The target is bacterial acyl carrier protein.

Target sequence: MDRNGLRRELLELLYQDTGQRYEHLEDCVTLREGLGLDSVDLVSLVMQIESRYQIRLDSKELQSVEKVGDLLDLLERKVVASPAARAA

Starting minibinder sequence: SEPEEEEERRRRKVLRILRRLRREFPGSSPLIEALIRAVEDEDVDEEEIDELLSEVEQRTDDEFKFLAKIVIRYLRARR

Predicted starting complex, target first:
Amino acid sequence: MDRNGLRRELLELLYQDTGQRYEHLEDCVTLREGLGLDSVDLVSLVMQIESRYQIRLDSKELQSVEKVGDLLDLLERKVVASPAARAA
Amino acid sequence: SEPEEEEERRRRKVLRILRRLRREFPGSSPLIEALIRAVEDEDVDEEEIDELLSEVEQRTDDEFKFLAKIVIRYLRARR
């Protein structure tokens, strides 16, 4: 899965989770201010990502995630490292 | 036209957090069950929420406290 594929998957998860369609997930967009996500939304989104890709994102890693690009960077590291996520 | 669905969606997200805490931190089960009951009880008051936060602050695990405090913030915002 490349970065653009991960971005597309993130768009779908956001739509499923919030019921709102997000048009542009550029790397510079902030998760809180740009997408309007609060802490409940962000943690719930992360837990859905963990389930879809069969990976674990701990809270220390998540504390440094402020922008879409930060989240995509983290996903690239974890998804490439997981054989189960690669098979999906 | 979907305010009730939006609130139910948020409640489900918070319960998802609590189910993860229950799986990951079995040693804190009484506190986690109290948090679950508080989410399910629409009439929980500020004193009960403050007591739950005090118990959360007594835990030493940073991930537990991080996630449990998100639940506490939800309980306060819902009121």

All structures and outcomes here come from computational predictions rather than measurements.

## Candidate 1: V14F

V14F, in the binder's first helix, ranks far lower than the starting sequence. Val14 rests against the target's Val40, whereas the phenylalanine variant cannot be placed on the target with confidence. The ring is probably too large for this space, and valine stays.

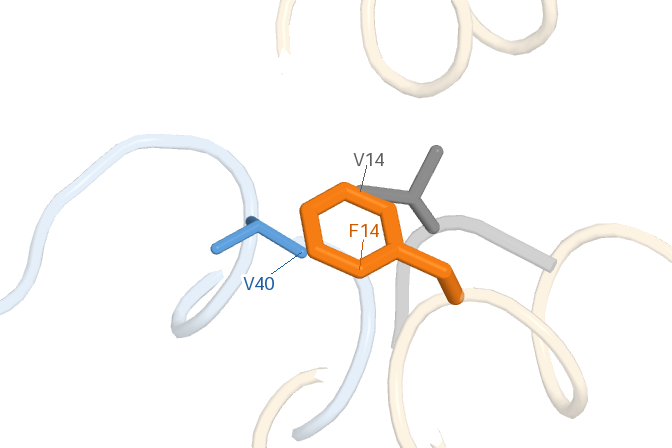
V14F beside target Val40, with the old side chain in gray, the new one in orange and the target in blue. Here and below, any dashes link polar atoms that lie close in one sampled model; the description keeps to bonds found in a majority of the models.

## Candidate 2: I70V

I70V, in helix 4, outperforms the starting sequence in silico. Valine meets the same target residues as isoleucine, Ser39, Val40 and Val43, with one carbon fewer. Elsewhere, binder Arg20 stops packing against target Arg56, and binder Glu63 loses its salt bridge to it. The smaller side chain may seat the helix more comfortably. This candidate becomes the parent sequence, on which further substitutions are made.

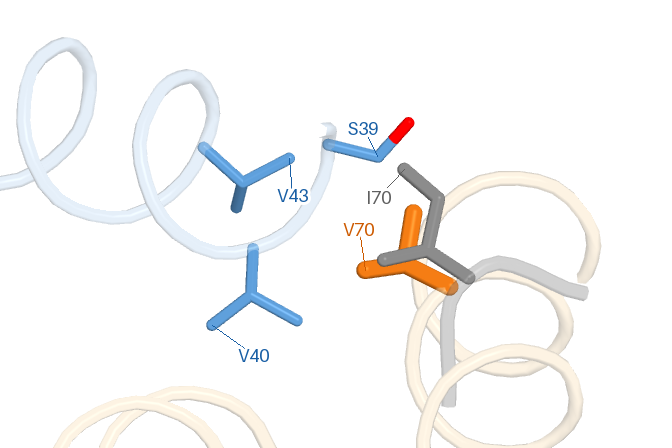
I70V with target Ser39, Val40 and Val43.

## Candidate 3: S54R

S54R, in helix 3, ranks about level with the parent sequence. Neither side chain makes lasting contact with the target, so the added charge apparently finds no partner. Serine is retained.

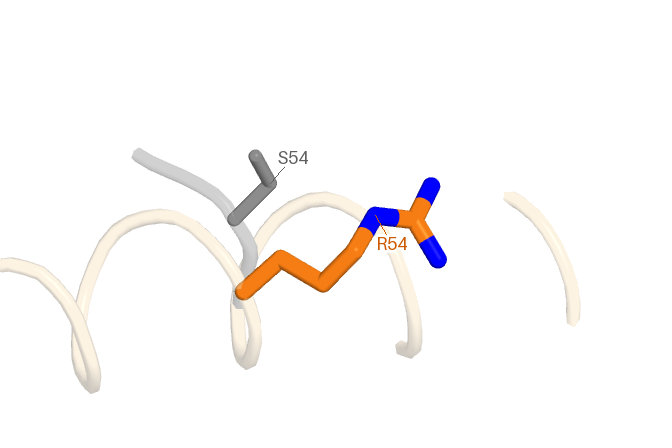
S54R, with no target residue near enough to draw.

## Candidate 4: R20W

R20W, in helix 1, gives a much poorer predicted binder. Tryptophan preserves the contact with target Met47 and removes a positive charge near target Arg56, but forfeits arginine's salt bridge to target Glu50. Binder Glu63 also loses its hydrogen bonds to target Ser59. These polar losses plausibly outweigh any benefit, and the substitution is dropped.

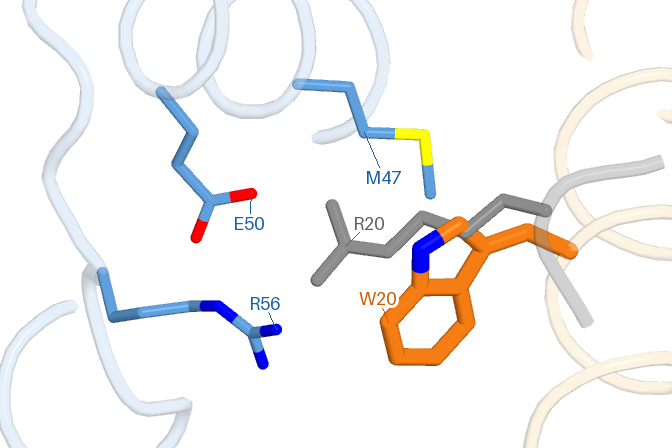
R20W with target Met47, Glu50 and Arg56.

## Candidate 5: E63K

E63K, a charge reversal in helix 4, is predicted to boost binding. Glutamate made hydrogen bonds to target Ser59. Lysine instead forms a salt bridge with the target's Glu50, donates a hydrogen bond to its Leu57 backbone and lies against its Leu62. Binder Phe66 shifts from target Ser59 to Leu62 and Gln63. Lysine seems to suit this site because its tip serves the polar groups while its stem covers a hydrophobic one. E63K joins the parent sequence.

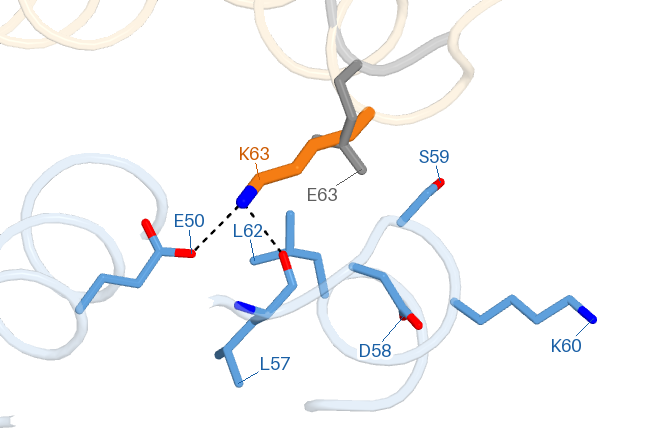
E63K with target Glu50, Leu57, Asp58, Ser59, Lys60 and Leu62.

## Candidate 6: R20Q

R20Q leaves the ranking essentially unchanged. In the current parent sequence, Arg20 touches target Met47 and hydrogen-bonds to its backbone. Glutamine keeps only the packing, and binder Leu21 now reaches Met47 too. The hydrogen bond appears dispensable, but the substitution is not adopted.

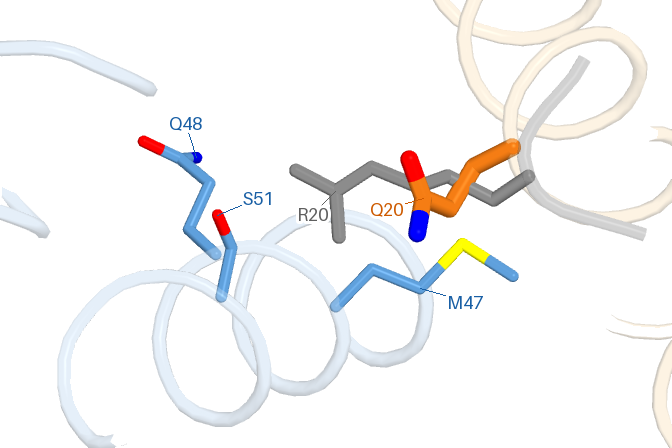
R20Q with target Met47, Gln48 and Ser51.

## Candidate 7: D62E

With D62E, in helix 4, the candidate is about as likely to bind as before, by the model. Either acid only grazes target Ser59, so the extra length presumably adds little. Aspartate remains.

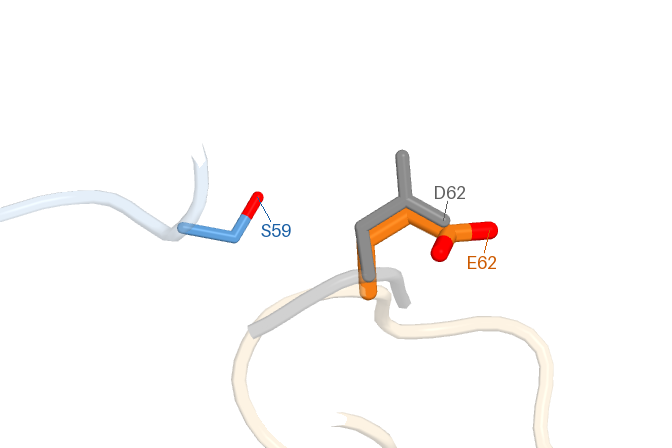
D62E near target Ser59.

## Candidate 8: R10E

R10E, in helix 1, underperforms in silico. Arginine forms a salt bridge with target Asp38. Glutamate touches target Val40 but brings a negative charge close to both Asp38 and Asp41, and the bridge between binder Glu24 and target Arg56 also disappears. Repulsion from the acidic patch is the likely cause, and Arg10 is kept.

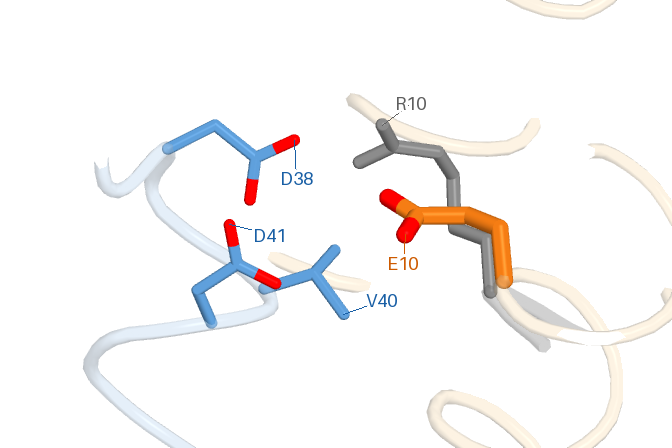
R10E with target Asp38, Val40 and Asp41.

## Candidate 9: E42P

E42P, in a binder loop, has no appreciable effect on predicted binding. Neither residue engages the target consistently, and the loop seems to tolerate proline's rigid backbone. The parent sequence stands.

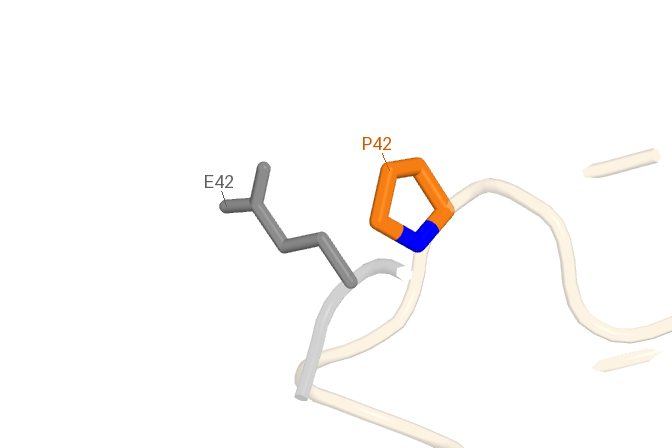
E42P, with no target residue within drawing distance.

## Candidate 10: R20W

R20W, now made alongside Lys63, ranks higher than the parent sequence and is carried forward. Tryptophan gives up the hydrogen bond to target Met47's backbone but still lies against that residue, a favorable pairing of aromatic ring and methionine. Binder Ile17 loses contact with Met47, while binder Lys63 gains packing against target Leu57.

In candidate 4, this same substitution cost a salt bridge to target Glu50. Lys63 now supplies that bridge, which may free position 20 for a hydrophobic role. The value of a substitution can thus reverse when another position changes.

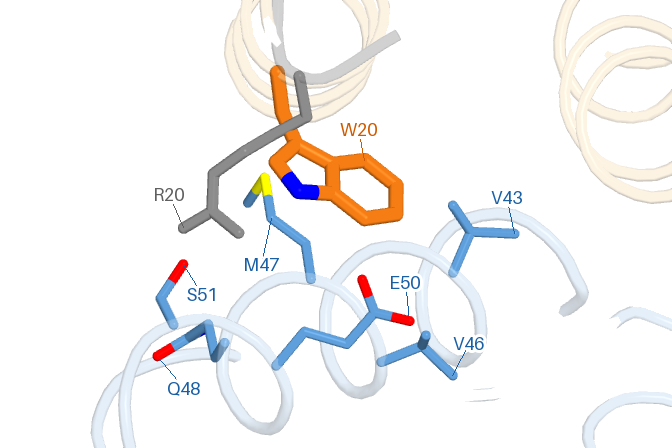
R20W with target Val43, Val46, Met47, Gln48, Glu50 and Ser51.

## Candidate 11: F66Y

F66Y, in helix 4, is predicted to diminish binding sharply. Both rings contact target Leu62 and Gln63, but with tyrosine, binder Lys63 loses its packing against target Leu57 and binder Ile17 moves from target Ser44 to Met47. The added hydroxyl may be hard to accommodate, displacing the binder. Phenylalanine stays.

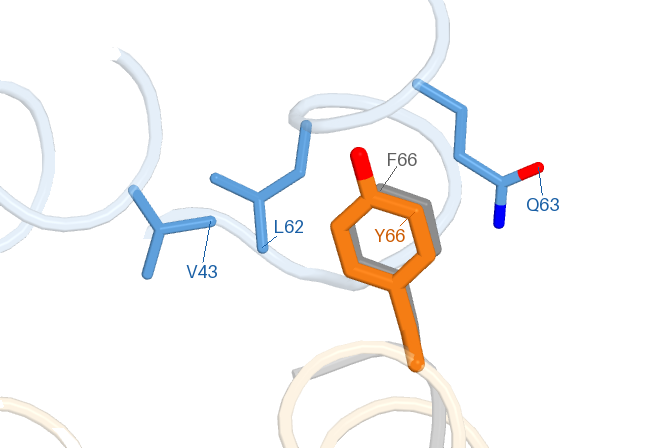
F66Y with target Val43, Leu62 and Gln63.

## Candidate 12: E24Q

E24Q, in helix 1, performs on a par with the parent sequence in silico. Glutamate forms a salt bridge with target Arg56 but sits near the like charge of target Glu50. Glutamine hydrogen-bonds to Glu50 and leans against Arg56. Relief from repulsion and a new hydrogen bond probably offset the lost bridge. Glu24 is retained.

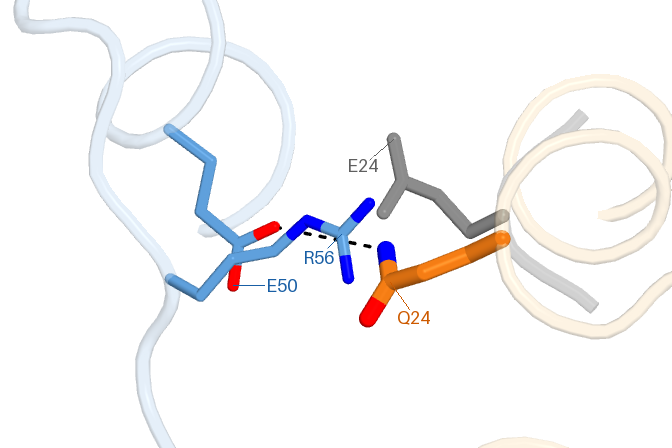
E24Q with target Glu50 and Arg56.

## Candidate 13: R10K

R10K gives a comparable predicted binder and is not taken up. Lysine preserves the salt bridge to target Asp38 and adds contact with target Val40. Together with R10E, this suggests that positive charge matters more here than which basic residue provides it.

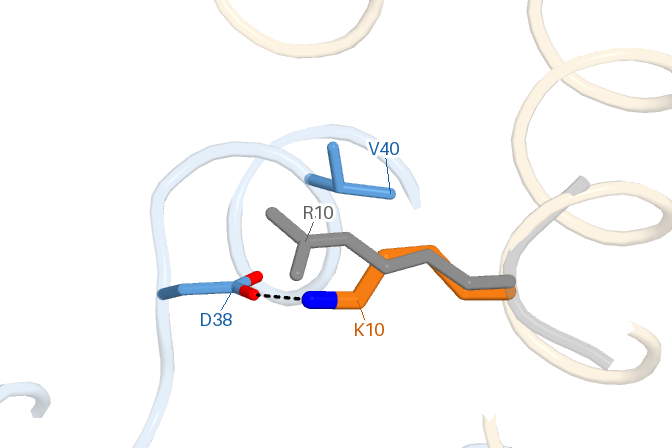
R10K with target Asp38 and Val40.

## Candidate 14: L53E

By the model, L53E in helix 3 makes the candidate far less likely to bind. Neither residue holds a contact with the target, and the few shifts elsewhere do not clearly explain the drop. Leucine may support the binder's own hydrophobic core, where a charge would be disruptive. The substitution is discarded.

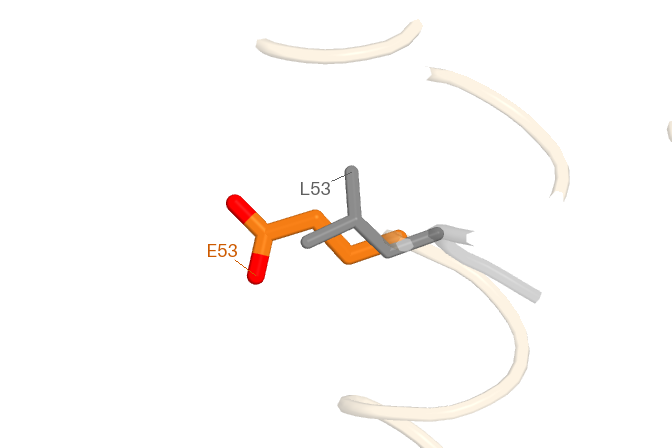
L53E, with no target residue close enough to show.

## Candidate 15: E24N

E24N underperforms by a wide margin in silico. Asparagine loses the salt bridge to target Arg56 and establishes nothing stable in its place, while binder Lys63 no longer packs against target Leu57. Because uncharged glutamine is tolerated, the likely problem is asparagine's shorter reach or its weaker tendency to form a helix. Glutamate remains.

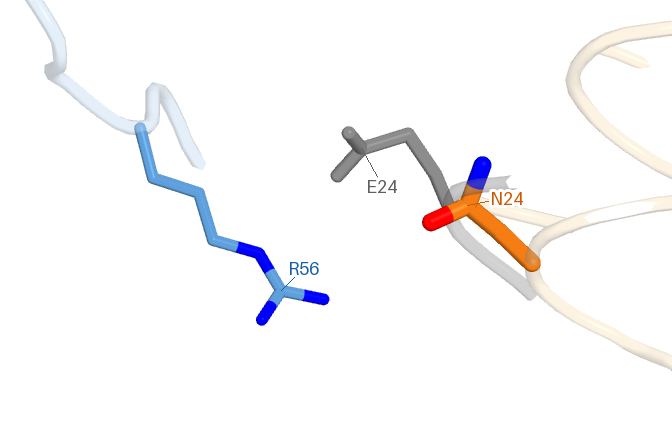
E24N with target Arg56.

## Candidate 16: K13R

K13R, in helix 1, ranks far lower than the parent sequence. Lysine bridges the target's Asp17 and Asp41, hydrogen-bonds to the Asp17 backbone and touches Val40 and Ser44. Arginine keeps the rest but loses the Asp17 salt bridge and the Ser44 contact. Its broad, flat tip probably fits less well between the acids despite having the same charge. Lys13 is kept.

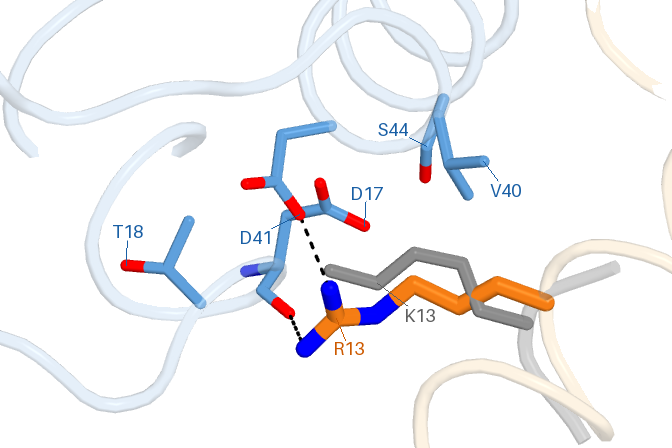
K13R with target Asp17, Thr18, Val40, Asp41 and Ser44.

## The resulting design

The best design is candidate 10, which combines I70V, E63K and R20W. It is a far better predicted binder than the starting sequence, and its interface is modelled with confidence.

Final sequence: SEPEEEEERRRRKVLRILRWLRREFPGSSPLIEALIRAVEDEDVDEEEIDELLSEVEQRTDDKFKFLAKVVIRYLRARR

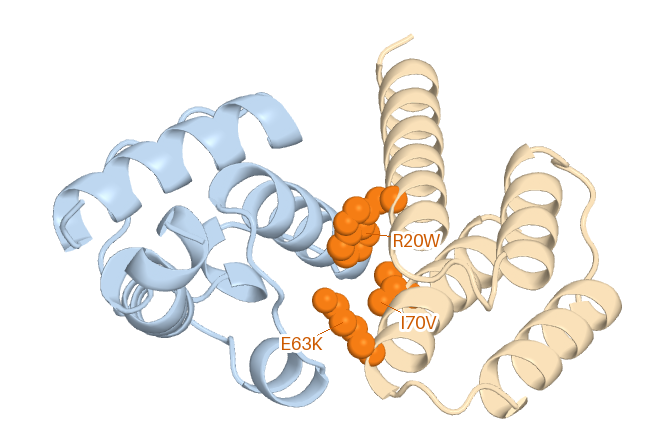
The final complex, with the target in pale blue, the binder in pale orange and the side chains changed by R20W, E63K and I70V as orange spheres.

The predictions favor a binder whose helices 1 and 4 cover the target's hydrophobic surface with side chains of closely matched size. Binder Val14, Ile17, Leu67 and Val70 cover target Val40 and Val43, with valine preferred over the larger residues compared at 14 and 70. Phenylalanine at 66 suits target Leu62 and Gln63. Tryptophan at 20 suits target Met47, though it helps only in the background containing Lys63.

Around this surface, the predictions favor complementary polar groups: a basic residue at binder position 10 for target Asp38, lysine at 13 for target Asp17 and Asp41, lysine at 63 for target Glu50, and glutamate or glutamine at 24 to reach target Arg56. They argue against a bulky ring at binder position 14, an acid at 10 or 53, and the seemingly mild changes to arginine at 13, asparagine at 24 and tyrosine at 66.